# Tuning a minibinder against a NifU family protein

The target is a SUF system NifU family Fe-S cluster assembly protein from the TACK group.

Target sequence: MSEIFEEKILYHYEHPSNRGVIEDAQIKHRDLNTLCGDQVTIYASLDGDVISDIKFQGIGCAISMASTSMLTEKVKGMNIKDVLELGQKDVLDMLGIESLTPMRVKCAMLGLRTLQKGIIEYTAKSGAQSPPANGSYS

Starting binder: DIDWILRIAELWRKNYGDFSDALDALEIYARESPGITRETIERIEEFYEAAEGGDEELLEEIMEILREKLQ

This is the structural model for those sequences.
Amino acid sequence: MSEIFEEKILYHYEHPSNRGVIEDAQIKHRDLNTLCGDQVTIYASLDGDVISDIKFQGIGCAISMASTSMLTEKVKGMNIKDVLELGQKDVLDMLGIESLTPMRVKCAMLGLRTLQKGIIEYTAKSGAQSPPANGSYS
Amino acid sequence: DIDWILRIAELWRKNYGDFSDALDALEIYARESPGITRETIERIEEFYEAAEGGDEELLEEIMEILREKLQ
């Protein structure tokens, strides 16, 4: 891990991107890490299946807050299906970290997991309102 | 329909190295999906068996939700 990534993590911890709320967000999900007490709420607006805006609120350690801040920059403009494909490697690459202890991995993943859970929630609800699959030939 | 959430759950299991995260995804699907079929329940049971188990309490919560919706 380079000194540049350590500075980036500290910067995002102290000056998080996209901190705030979106009152009419299609995606709103809150999660907590019961092991360390970190909490994150993700708000995302969609244009079709694309994240057009994203904000978060949260309390937690530097890794969880910085990871969430960087994530909001990374996923803006992404298709939610592609966001669901992101994993631990993508988060660690974003942070510039090769590996973490199991405890710190949970901290690093909190933001992404919260967003992905919100996407699943949104997608499951939208499936109820979608045209019948057997009646659609796409 | 169920195939997409099962694919995501499997991906999370592999990527996180923790079966409970995969079950969290299934729990959200179970709570938010409007209609649940017996096939859905069977597919989830197969997923759990293939993953060699792990978080029995969360699985039981998921199955309870699914059975309530299986009308």

All structures and binding effects here are computed predictions, not measurements.

## I28W

Binder I28 rests against target K117, I120 and E121. What happens when it becomes tryptophan?

Predicted affinity falls far below that of the starting design, which remains the running best. The mutant cannot be placed reliably on the target, perhaps because the ring is too bulky.

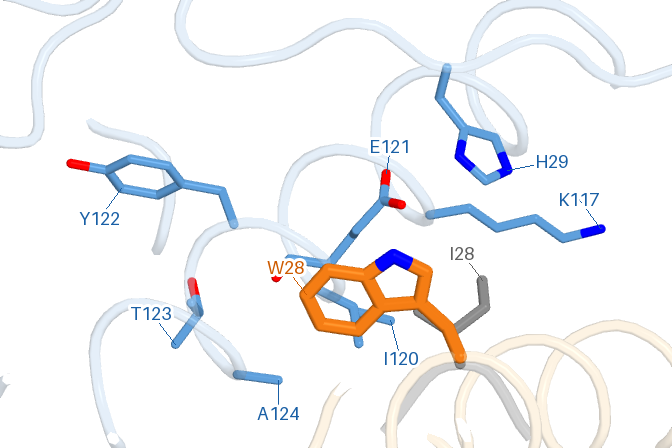
I28W overlaid on the earlier pose near target K117, I120 and E121, with the old side chain gray, the new orange and the target blue. Dashes in these pictures mark polar contacts in a single prediction; the text follows the consensus of the predictions, so the two can differ.

## N15L

Binder N15 lies against target G87. How does leucine compare?

The modelled interaction gets weaker. Leucine still meets G87, but this loop's backbone probably prefers a polar neighbor.

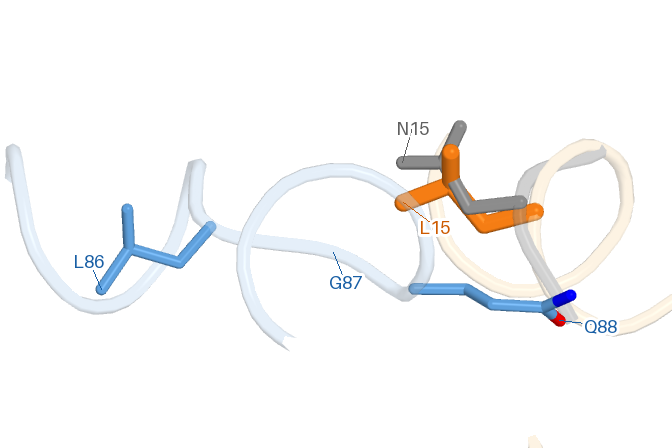
N15L beside target L86, G87 and Q88.

## E32N

Binder E32 touches target E121 and forms a salt bridge with target K125. What does neutral asparagine do here?

The modelled interface improves, making this mutant the running best. N32 touches both residues without the bridge, so relieving repulsion from E121 seems to outweigh that loss.

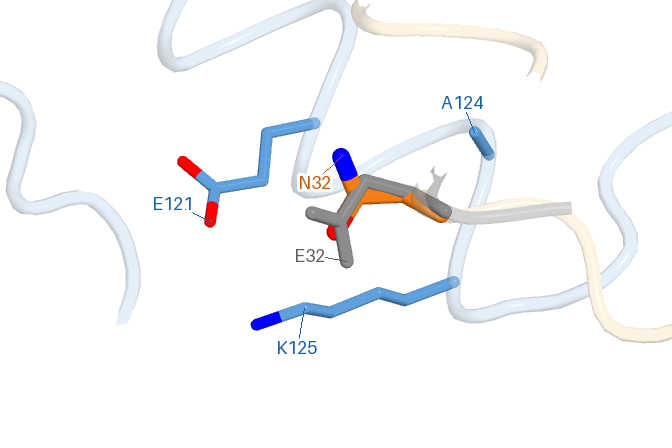
E32N beside target E121 and K125.

## D1S

Binder D1 only grazes target A128 and S130. Does serine make a difference?

Predicted affinity is higher, and D1S is kept. Serine has no lasting target contact, and binder D21 loses a salt bridge to target K106, so the contacts leave the gain unexplained.

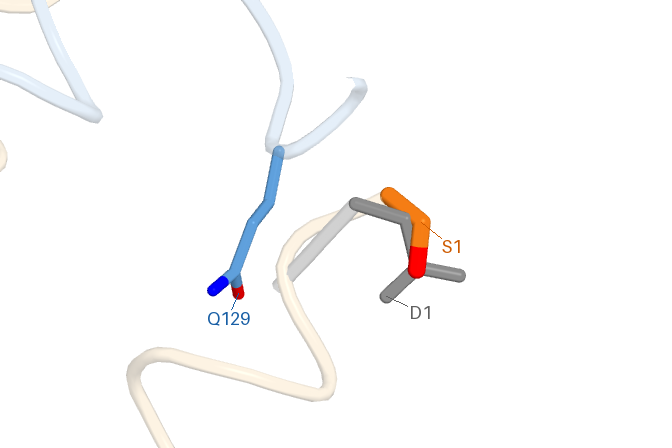
D1S near target Q129.

## S33V

Binder S33, in a loop, brushes target A124. What if it becomes valine?

The mutation is predicted to improve binding and carries forward. Valine lightly touches target A124 and A128, whose methyl groups may favor a nonpolar partner.

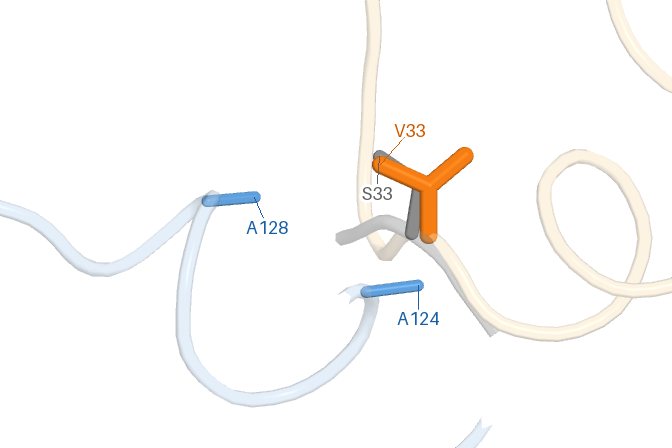
S33V near target A124 and A128.

## I8T + E10S + D21E + E52G

Binder I8 contacts target L84, binder D21 grazes target K106, and binder E10 and E52 have no steady target partner. How do these four mutations fare together?

The modelled interaction gets stronger, and all four join the running best. T8 only skims target L84 and I120, while binder W4 gains contact with L84. S10 and G52 stay unengaged. Binder E21 and D24 both form salt bridges with target R113, a plausible source of the gain, though no mutation is isolated.

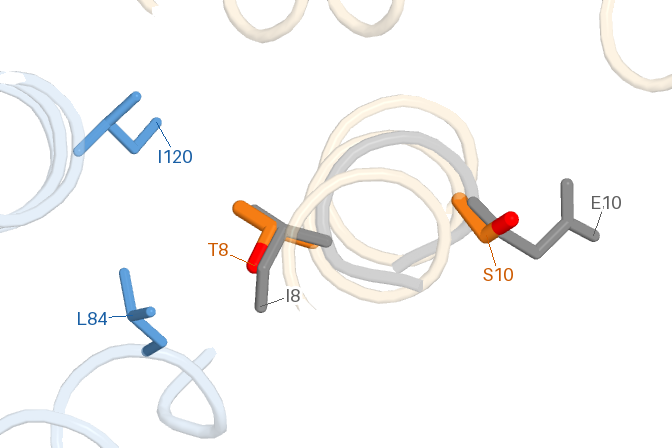
I8T and E10S with target L84 and I120.

## R7K + A25L

Binder R7 forms a salt bridge with target E85, while binder A25 just reaches target I120. What follows from lysine and leucine?

The modelled interface deteriorates sharply. K7 loses the bridge, and L25 settles against I120 as binder W12 loses that contact. Either the broken charge pair or crowding could be responsible.

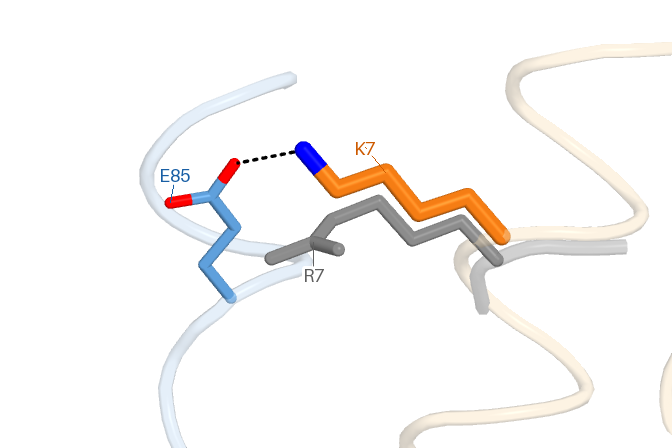
R7K with target E85.

## R13L

Binder R13 has no stable target contact. Does leucine change anything?

Predicted affinity is about the same, so the running best keeps arginine. Binder E21 gains a salt bridge to target K106, but L13 also stays off the interface, which probably explains the indifference.

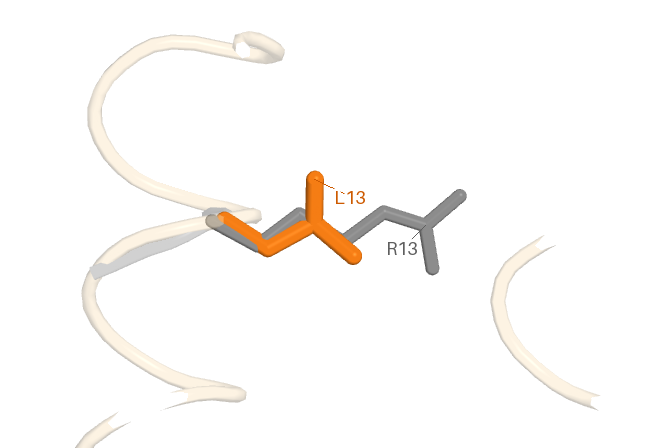
R13L, with no target residue close enough to draw.

## I5V + N32E

Binder I5 leans on target I120, and binder N32 on target E121 and K125. What comes of trimming the first and restoring glutamate at the second?

The pair is predicted to impair binding. V5 loses its contact and E32 puts negative charge beside E121 again. Either may outweigh new contacts from binder E21 to target K106 and binder P34 to target G127.

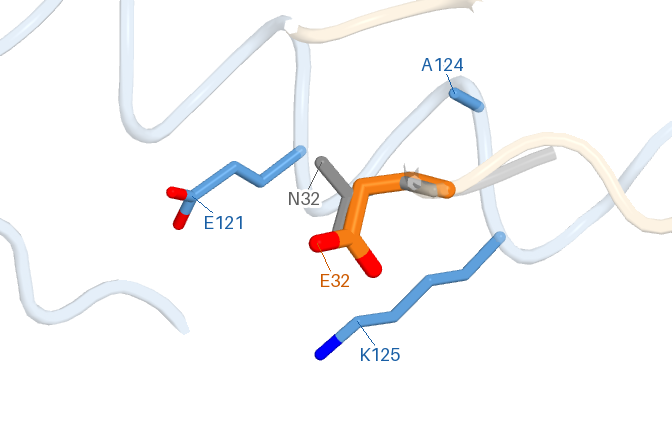
N32E beside target E121 and K125.

## N15Q + P34F

Binder N15 now skims target L86, G87 and Q88, while binder P34 sits against target A128. How do larger residues fare?

Predicted affinity is much lower, and no reliable bound arrangement emerges. The longer amide may fit poorly, or losing proline may reshape the binder's loop.

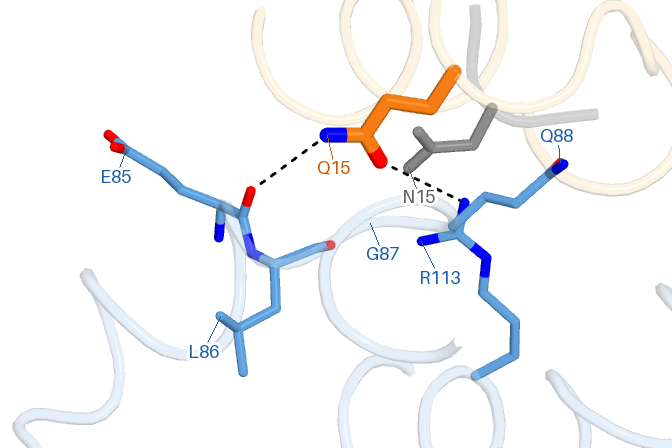
N15Q near target L86, G87 and Q88.

## I28R

Binder I28 still contacts target K117, I120 and E121. What does arginine make of these neighbors?

The modelled interaction gets weaker, although R28 keeps all three contacts and adds a salt bridge to E121. Together with I28W, this suggests a preference for a compact hydrophobic side chain.

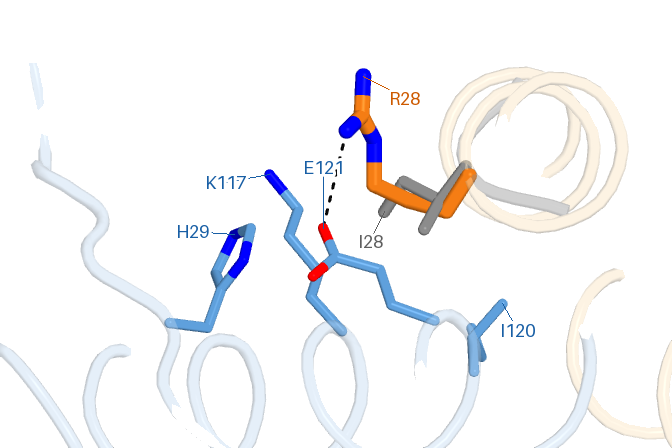
I28R beside target K117, I120 and E121.

## I5V + W12F + Y16F + A25Q

Binder W12 spans target R113, Q116, K117 and I120, hydrogen bonding to Q116. Binder Y16 contacts target M109 and R113, while binder I5 and, faintly, A25 touch target I120. What happens when all four change?

The modelled interface deteriorates greatly, and the binder shifts. V5 and Q25 contact I120, F12 retains only R113, and F16 meets target Q88 and M109. Binder W4 also leaves I120, so lost aromatic packing there may contribute.

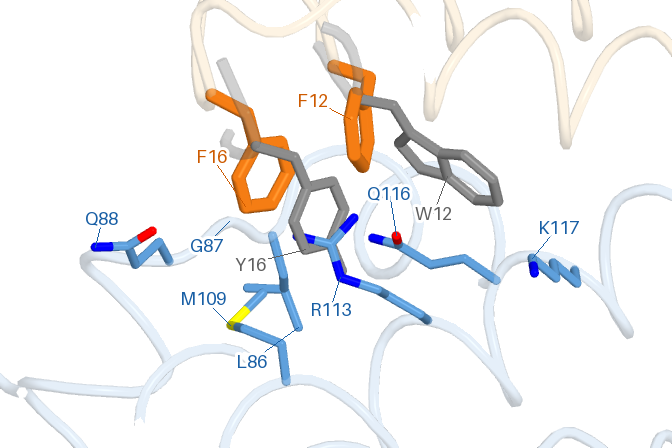
W12F and Y16F near target Q88, M109, R113 and Q116.

## W12F + E61R

Binder W12 covers target R113, Q116, K117 and I120, whereas binder E61 lacks a steady target contact. How does phenylalanine fare in this pairing?

Predicted affinity is higher, and this mutant becomes the running best. F12 keeps all but R113, R61 stays unengaged, and binder D24 loses its bridge to target R113. Binder Y16 now hydrogen bonds to target Q116 and the R113 backbone. The smaller ring may let tyrosine settle in, though E61R could also contribute.

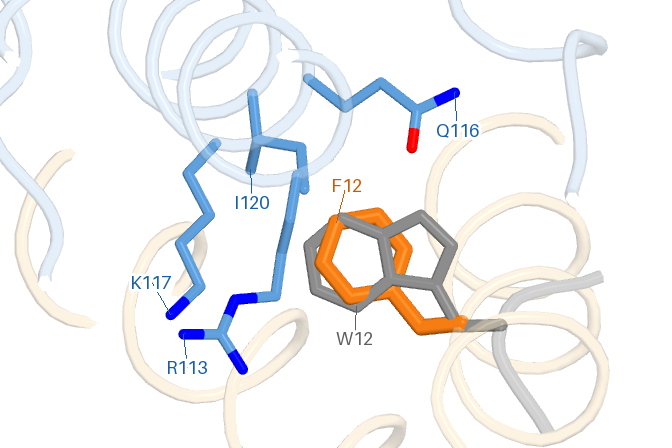
W12F with target R113, Q116, K117 and I120.

## L11I + F12L + Y29Q + N32Y

Binder L11 touches target E85, and binder F12 covers target Q116, K117 and I120. Binder Y29 meets target A124, and binder N32 meets target E121 and K125. What does changing both helices do?

The modelled interaction gets far weaker. In a shifted pose, I11 and L12 only graze the target, Q29 moves to target I120, and Y32 lies on target A124 and K125. Looser packing along the binder's first helix is one likely cause.

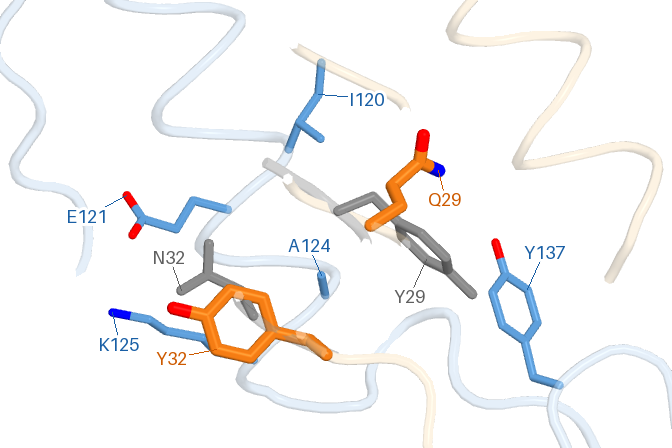
N32Y and Y29Q near target I120, A124 and K125.

## T8W

Binder T8 now rests on target I120. How does tryptophan compare?

It is predicted to impair binding. W8 reaches I120, but binder W4 and I5 lose it, and binder N15 loses a hydrogen bond to the target Q88 backbone. The large ring probably displaces its neighbors.

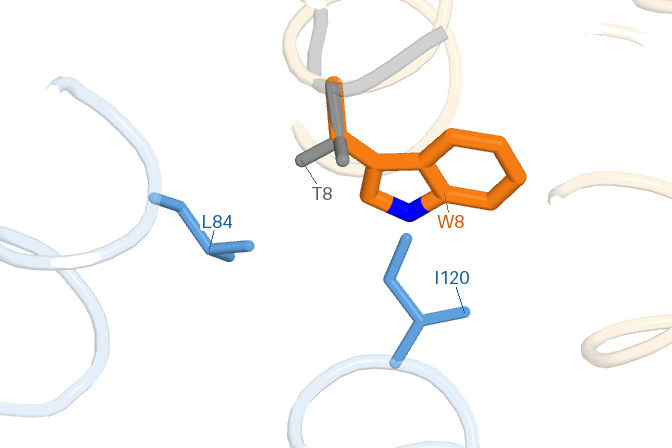
T8W with target L84 and I120.

## W4Y + I5F + Y16H + A25K

Binder W4 contacts target L84, I120, T123, S130 and P131, and binder Y16 engages target M109, R113 and Q116. Binder I5 and, marginally, A25 touch target I120. What results from replacing them together?

Predicted affinity drops steeply as the binder shifts. Y4 keeps only L84, hydrogen bonding to its backbone, and H16 moves to target Q88. F5 and K25 contact I120, with K25 also hydrogen bonding to Q116. These contacts seemingly cannot replace the broad reach of W4 and Y16.

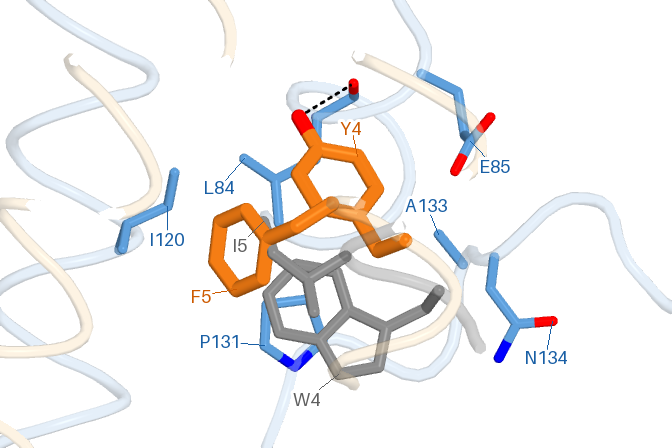
W4Y and I5F near target L84 and I120, with the old binder overlaid on the new pose.

## F12D + N32Y

Binder F12 lies across target Q116, K117 and I120, and binder N32 against target E121 and K125. What do aspartate and tyrosine bring?

The modelled interface deteriorates severely. D12 forms a salt bridge with target R113 and Y32 keeps both neighbors, but the pose shifts and binder I5 and T8 leave I120. A charge pair probably compensates poorly for lost hydrophobic packing, although N32Y may share the blame.

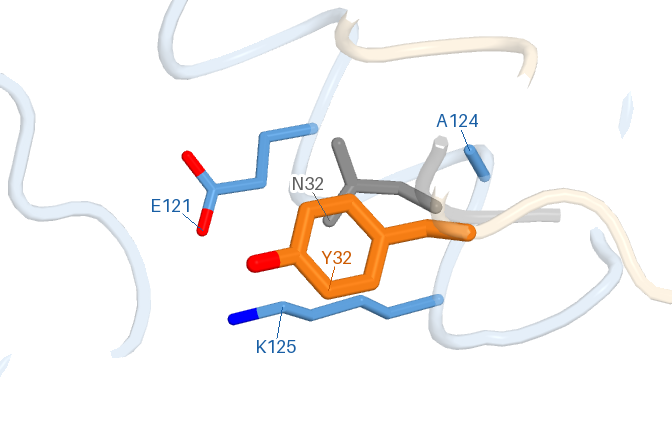
N32Y beside target E121 and K125.

## What the target wants

The best design overall carries D1S + I8T + E10S + W12F + D21E + E32N + S33V + E52G + E61R, and its predicted affinity is far higher than at the start.

Final binder: SIDWILRTASLFRKNYGDFSEALDALEIYARNVPGITRETIERIEEFYEAAGGGDEELLERIMEILREKLQ

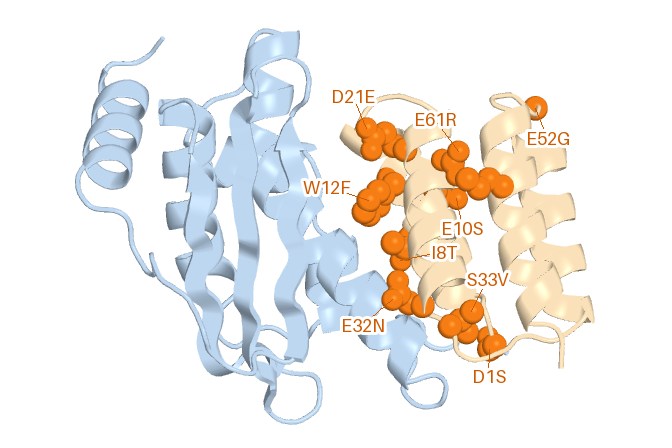
The final complex, with the target pale blue, the binder pale orange and mutated side chains as orange spheres.

The predictions favor close packing around target I120, supplied by binder aromatics W4 and F12, aliphatic I5 and I28, and small T8. Binder L11 and Y29 extend the packing to target E85 and A124, respectively.

Around this core, they favor well-placed polar groups. Binder N15 hydrogen bonds to the backbone of target L86 and Q88, and binder Y16 to target Q116 and the R113 backbone. Binder R7 pairs with target E85, binder E21 with target R113, and neutral binder N32 avoids repelling target E121.

They disfavor tryptophan at binder positions 8 and 28, arginine at 28, leucine at 15 and glutamate at 32. Enlarging binder A25 or removing the ring at position 12 also looks risky, though both occur only alongside other mutations.